# Mutating a nanobody against an HTH hxlR-type protein

The nanobody in this study covered a mostly helical surface of an HTH hxlR-type domain-containing protein from the TACK group of archaea. One side of the patch was formed by the end of a helix and the loop after it, and the other by a long helix near the C terminus.

Target sequence: MKISSILDFYSVKILLYLLQGEARYSELLKDIVSTKSTLSYTLTDLIEENLINRMVIKSRPIQVKYVLTKKGYKVAQHFLQLKYILYE

Starting nanobody: QVQLVESGGGLVQAGGSLRLSCAASGITVKSYLMAWYRQDPGKQRALVARIFYNGQTYYDDSVKGRFTISRDNAKNTVHLQMNSLKPEDTAVYYCNALNIRRDKQYWGQGTQVTVSS

Backbone model:
Amino acid sequence: MKISSILDFYSVKILLYLLQGEARYSELLKDIVSTKSTLSYTLTDLIEENLINRMVIKSRPIQVKYVLTKKGYKVAQHFLQLKYILYE
Amino acid sequence: QVQLVESGGGLVQAGGSLRLSCAASGITVKSYLMAWYRQDPGKQRALVARIFYNGQTYYDDSVKGRFTISRDNAKNTVHLQMNSLKPEDTAVYYCNALNIRRDKQYWGQGTQVTVSS
């Protein structure tokens, strides 16, 4: 696991965002990362590190949602604690 | 208006149990990151337990195996079951609700827990 890839600005924001529940690609694009290429790269990296899972929901239209793994929750919780230390 | 009201604190002997309750209004507890914090005199508030959207939990190492956080979505309440209490658990306990996506949080007014030896 590369520390630089999980400490990336967008990686941390996505992990924190997902602490509050699953999210669609479009929600992450709207709320966190403004370009599709950056978002797609970041999501791929987080999946490879086993921090998030990509879920395909077979509906019309097909929905894709992202969720934290158990490891992802632990990592995101530690980032949340660090965030509060920095902003105290 | 958002309100968080803690109850269930009190005086208990070491080894005993207490169940703290947090009644929320103005928010839905299932939609927020709900937590219990504690504050010792002269110190900053410290996280005790957190419950996440999907029901997964996080505990400070000092309380693992003794405390259990839970959420009752129907009653819009969060609870902290505190077992095997020790004198060092004595503190004011606060309910906290966090909307991480909006960077907004709310605090209750706290409930005193006192554990005598």

All structures and binding effects described here were computed, and none was measured in an experiment. Residues are numbered sequentially along each chain, not by an antibody scheme. Every variant carried two mutations in the nanobody and was compared with the parent, the best design up to that point.

## Y53W and D103L

In CDR2, Y53 rested against target Q20 and G21, while D103 in CDR3 formed a salt bridge with target K83. Predicted binding was essentially unchanged, and the parent was kept. W53 retained both contacts and added a hydrogen bond to target Y73, whereas L103 made no lasting contact. Either the salt bridge mattered little or gains elsewhere offset its loss.

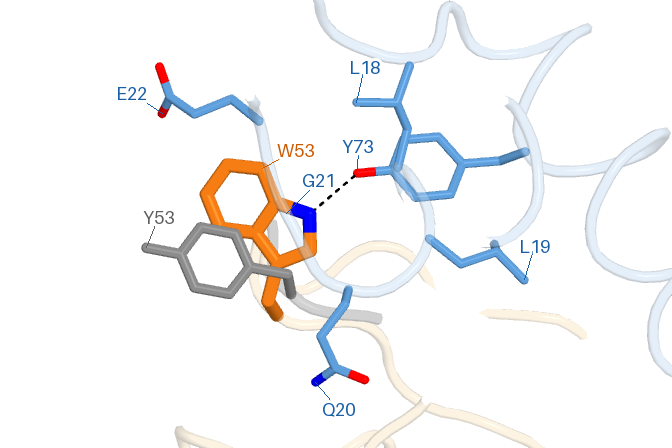
Y53W near target Q20, G21 and Y73, with the old side chain in gray, the new one in orange and target residues in blue. Only one of the repeated predictions is pictured each time, with dashes for its possible hydrogen bonds; the description keeps to bonds found in a majority of the models.

## S31Y and N54L

S31 in CDR1 hydrogen-bonded through its backbone to target Q20, and N54 in CDR2 both touched and hydrogen-bonded to target Y73. The variant underperformed in silico and was dropped. Y31 preserved the backbone bond, but L54 only grazed target E22 and Y73. Leucine's side chain cannot hydrogen-bond, which may explain the decline, although the mutations were not tested separately.

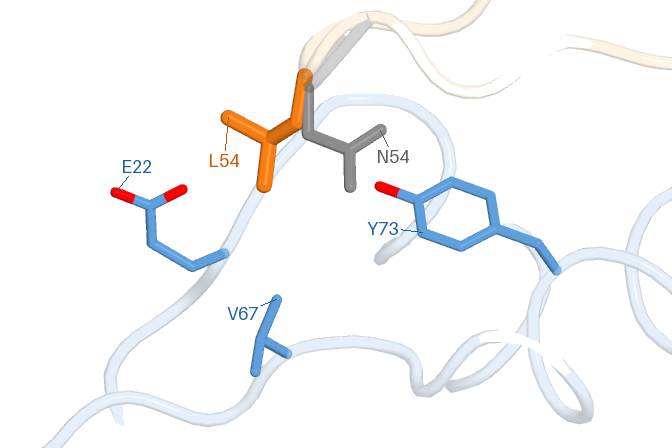
N54L beside target E22 and Y73.

## Y53F and Y58S

These mutations removed the hydroxyl of Y53, next to target Q20 and G21, and the ring of CDR2 residue Y58, which lay against target Q77. Predicted binding was weaker, so the parent stayed. F53 touched only Q20, S58 had no steady contact, and the nanobody lost its S31 and R50 hydrogen bonds. Shortening residue 58 plausibly left the area around Q77 less well covered.

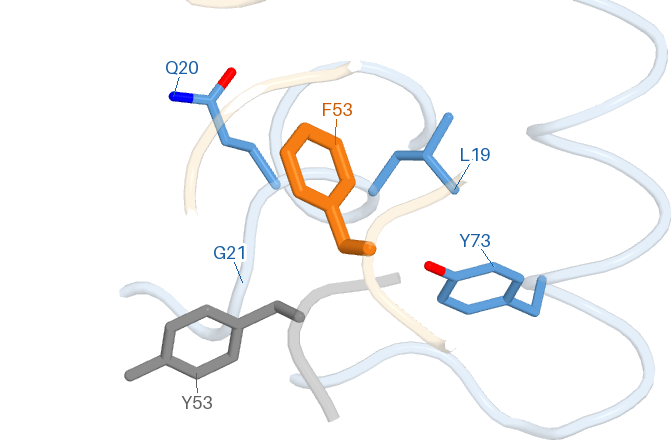
Y53F with target L19, Q20, G21 and Y73.

## R50F and Y53V

R50 in CDR2 hydrogen-bonded to target Q77 and leaned on L80. It became aromatic, while Y53, over target Q20 and G21, became a small branched residue. The pair was predicted to impair binding and was not retained. F50 touched both Q77 and L80 but could not supply the hydrogen bond, and V53 reached only Q20. Nonpolar contact may be a poor substitute for arginine's bond to the glutamine amide.

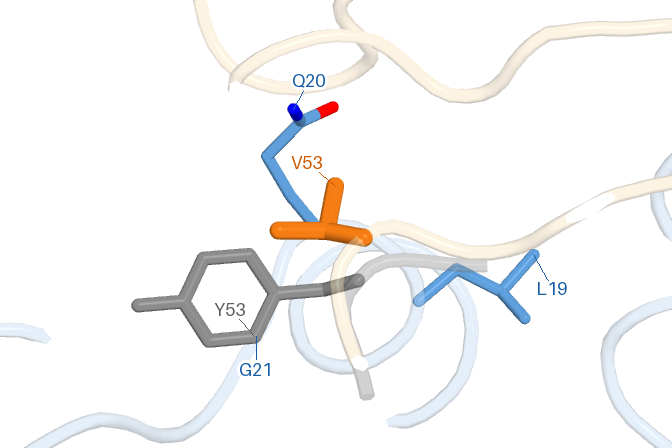
Y53V next to target L19, Q20 and G21.

## R50L and N99Y

Two hydrogen-bonding residues were replaced together: R50, the partner of target Q77, and CDR3 residue N99, the partner of target Q20. By the model, this variant was far less likely to bind, and it was discarded. No reliable binding pose emerged, so its contacts could not be read. Losing the arginine and crowding position 99 with a large ring are both possible causes.

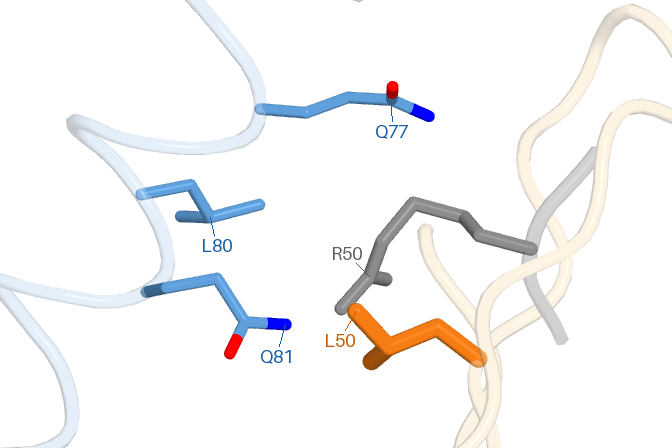
R50L near target Q77, L80 and Q81.

## Y53L and R101H

R101 in CDR3 lay against target Y17 and Q20 and hydrogen-bonded to the backbone of Y17 and G21. It was mutated along with Y53, the neighbor of target Q20 and G21. The variant performed about as well as the parent in silico and did not replace it.

H101 kept the packing and the bond to Y17, though not the bond to G21. L53 hardly reached Q20, and nanobody Y58 gained a hydrogen bond to target H78. Histidine could apparently do part of arginine's job, and a ring at 53 seemed dispensable in this combination.

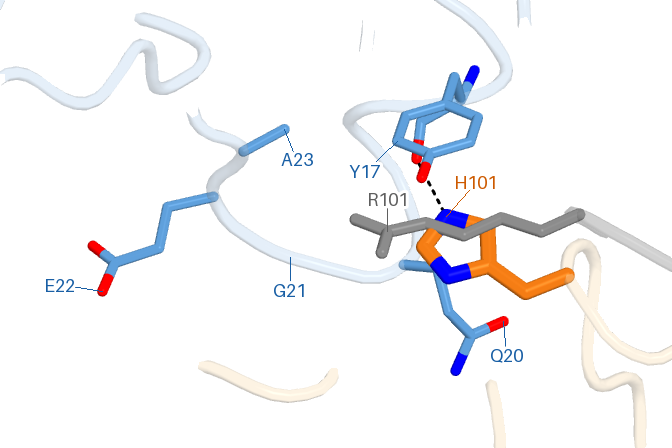
R101H beside target Y17, Q20 and G21.

## F52L and N99G

F52 in CDR2 spanned both sides of the patch, touching target L19, Y73 and Q77, while N99 bonded to target Q20. Predicted binding fell sharply, and the parent stood. The model could not place the variant with confidence. Leucine may have been too small to bridge the two helices, or glycine may have loosened CDR3.

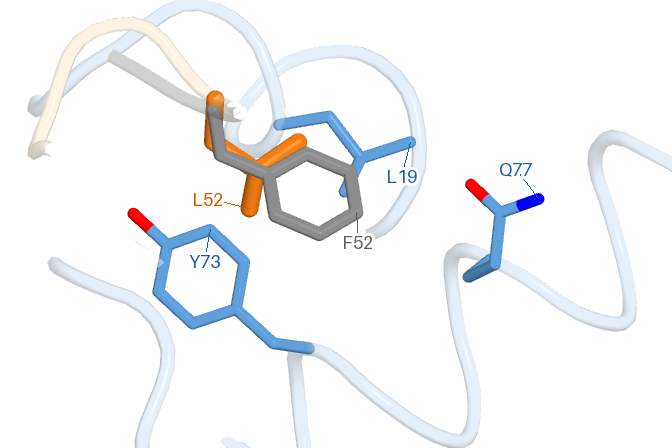
F52L, overlaid on the parent's pose, with target L19, Y73 and Q77.

## L33G and F52K

L33 in CDR1 sat against target L19 and Q20, sharing L19 with F52, which also met Y73 and Q77. This variant greatly underperformed in silico and was set aside. Its pose was uncertain, but deleting one hydrophobic side chain and putting a charge on the other would be expected to spoil the packing around L19.

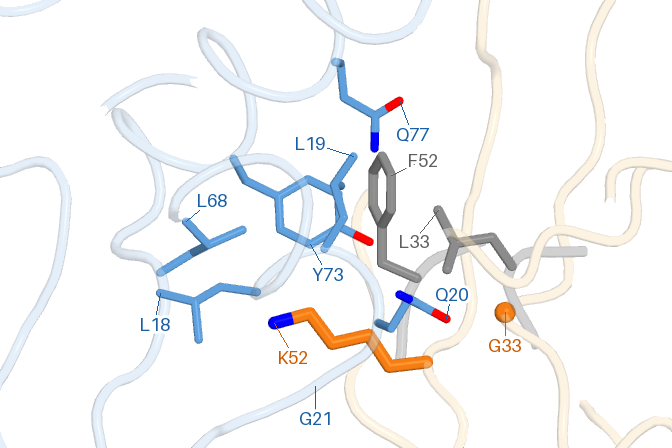
L33G and F52K near target L19, Q20, Y73 and Q77.

## L33I and D103G

Here L33, against target L19 and Q20, was exchanged for its isomer, and D103 lost the side chain that paired with target K83. Predicted binding was stronger, and the variant became the new parent.

I33 touched the same two residues, and G103 had no persistent contact. Nanobody Y53 now reached target L19, and framework residue Y37 met target Y84. N99 lay against Q20 without its hydrogen bond, a loss also seen in neutral and weaker variants. Isoleucine's shape or glycine's flexibility may have helped the nanobody settle, but neither mutation could be credited alone.

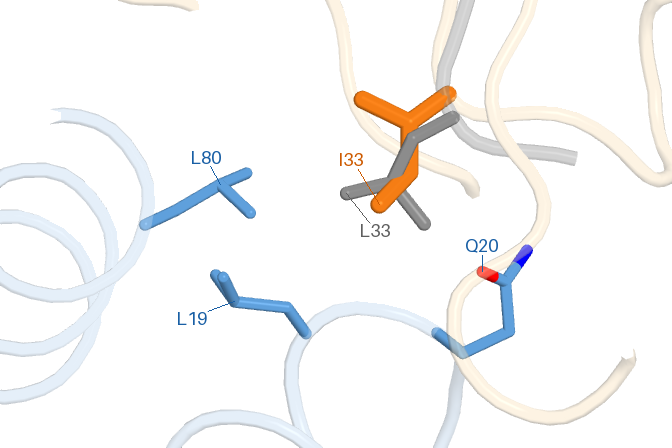
L33I with target L19, Q20 and L80.

## Y32R and N99S

In the new parent, CDR1 residue Y32 only brushed target Q20, and N99 rested against it. The mutations were predicted to impair binding severely and were rejected. No dependable pose was found. The modest original contacts did not explain so large a drop, and these residues may instead have helped to shape their loops.

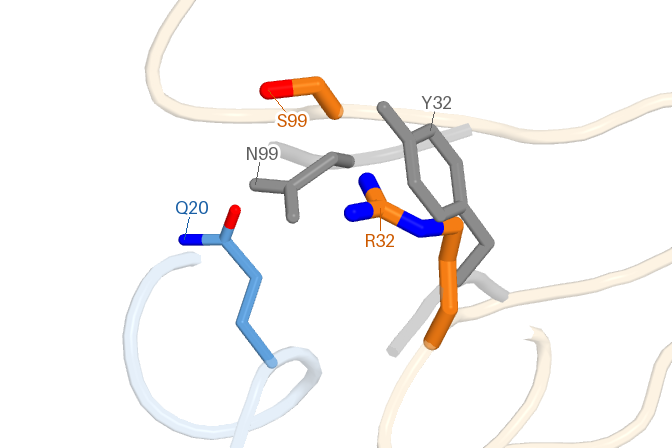
Y32R and N99S around target Q20.

## I100Y and R101F

I100 in CDR3 contacted target L16, L19 and L80, and its backbone bonded to Q20. R101 by now hydrogen-bonded to the backbone of target Y17, G21 and E22. With both made aromatic, predicted binding was much weaker, and the parent remained. The model settled on no clear pose. Tyrosine may have fitted poorly among the leucines, and phenylalanine offers no side-chain donor for backbone carbonyls.

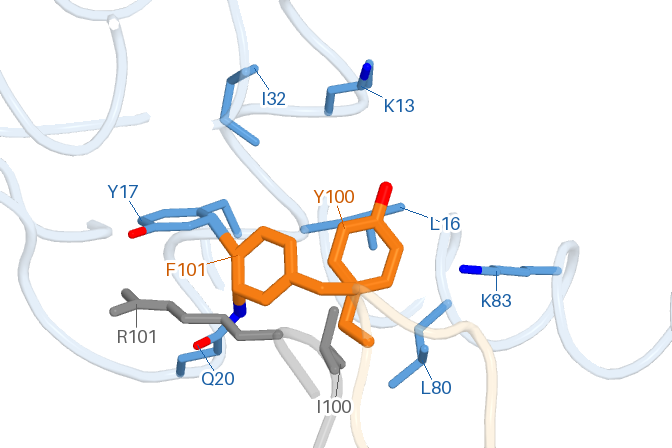
I100Y and R101F near target L16, Y17, Q20 and L80.

## Q56Y and N99H

Q56 in CDR2 lay against target Y73, and N99 against target Q20. The variant outperformed the parent in silico and took its place, carrying forward I33 and G103 as well.

Y56 and H99 kept the same partners, and nanobody Y53 gained a hydrogen bond to Y73. A tyrosine at 56 may offer Y73 a broader packing surface. Histidine, like asparagine, is flat and polar at its tip, which might explain why it was accepted where tyrosine, glycine and serine accompanied large predicted losses. The two contributions were not separated.

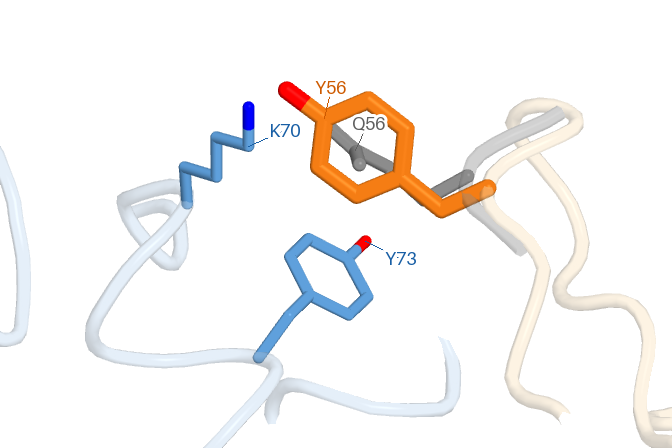
Q56Y beside target K70 and Y73.

## F52W and R101A

F52, between target L19, Y73 and Q77, was enlarged, and R101, bonded to the target backbone at Y17, G21 and E22, was truncated. The model judged binding much less likely, so the parent was retained. There was no trustworthy pose to inspect. Alanine cannot make arginine's side-chain bonds, and tryptophan may have been too large for the site.

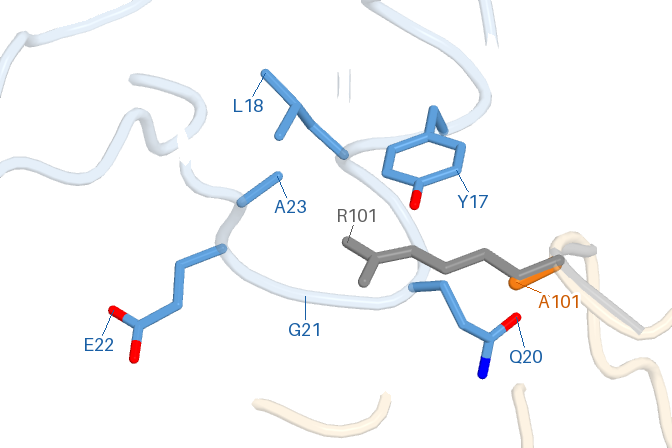
R101A, overlaid on the parent's pose, with target Y17, Q20, G21 and E22.

## F52P and L98P

Prolines replaced F52, which touched target L19, Y73 and Q77, and CDR3 residue L98, which touched target L80. A large loss of binding was predicted, and the variant went no further. Its placement was unresolved. Proline restricts the backbone and lacks an amide hydrogen, so it may have distorted the loops as well as removing hydrophobic contact.

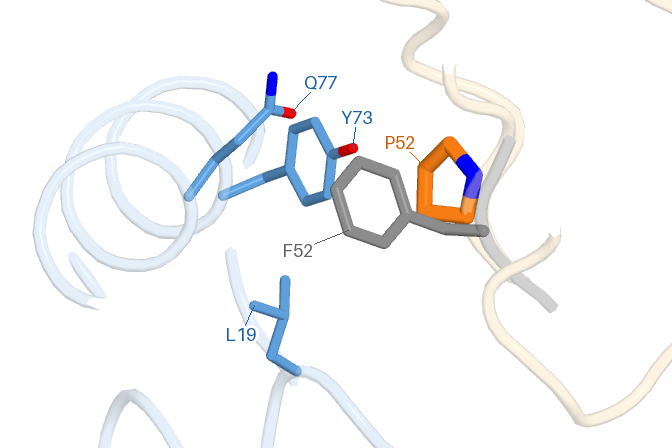
F52P near target L19, Y73 and Q77.

## Y56R and Y58F

These two CDR2 tyrosines rested on target Y73 and Q77, respectively. The variant underperformed by a wide margin in silico, leaving the parent in place. R56 and F58 still touched the same residues, but two hydrogen bonds disappeared: nanobody Y53 to target Y73, and the backbone of framework R45 to target Y84. Arginine near target K70 might be repelled, though the contacts alone did not account for the size of the drop.

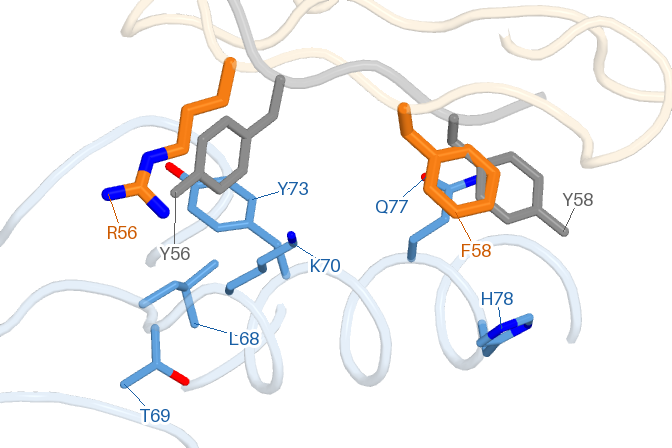
Y56R and Y58F with target K70, Y73, Q77 and H78.

## Y32F and R102K

Y32 made only glancing contact with target Q20, and R102 in CDR3 had no steady partner. Predicted binding stayed about level, and the parent was kept. F32 still just brushed Q20, and K102 formed no stable contact, as might be expected of conservative changes at the edge of an interface.

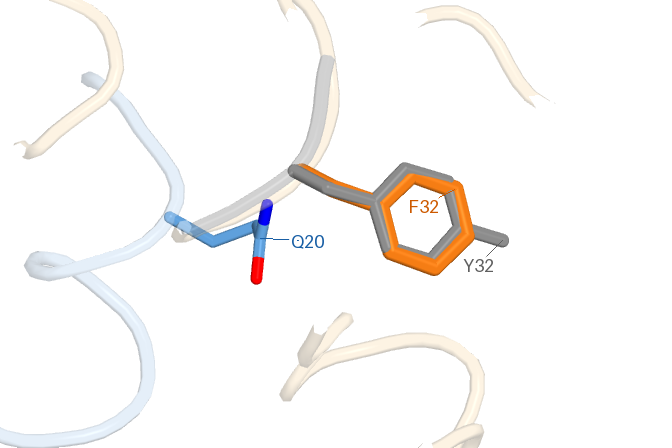
Y32F beside target Q20.

## The resulting design

The best design combined L33I, D103G, Q56Y and N99H. Its predicted binding was far stronger than that of the starting nanobody, and its interface was modelled with confidence.

Final nanobody: QVQLVESGGGLVQAGGSLRLSCAASGITVKSYIMAWYRQDPGKQRALVARIFYNGYTYYDDSVKGRFTISRDNAKNTVHLQMNSLKPEDTAVYYCNALHIRRGKQYWGQGTQVTVSS

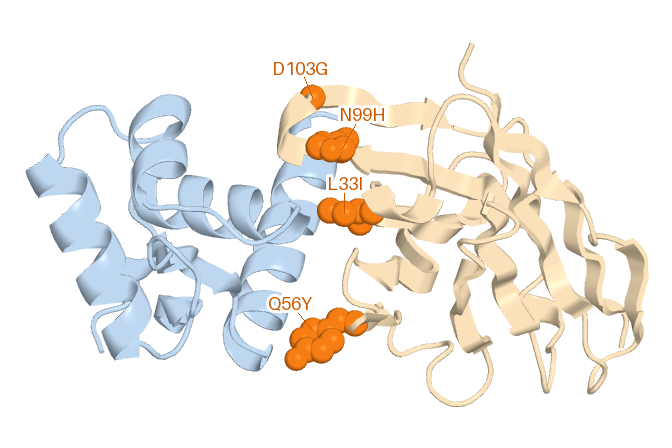
The complete final complex, with the target in pale blue, the nanobody in pale orange and the mutated side chains as orange spheres.

## What this target wants from a binder

Because the mutations came in pairs, the preferences at single positions are inferences. Around target L16, L19 and L80, the predictions favor hydrophobic side chains: I33, F52, L98 and I100 in the nanobody. Every variant that replaced F52 fared much worse in silico.

Along the long helix, they favor tyrosines at nanobody positions 56 and 58, against target Y73 and Q77, with N54 and R50 supplying hydrogen bonds to the same two residues. At the end of the other helix, they favor histidine at 99 beside target Q20 and a hydrogen-bond donor at 101 for the target backbone, either arginine or possibly histidine.

Position 53 and conservative changes at 32 and 102 appeared more forgiving, and the salt bridge to target K83 was not needed for stronger predicted binding. The predictions argue against nonpolar replacements at 50, 54 and 101, against glycine, proline or charge in the hydrophobic center, and against small side chains at 58 and 99.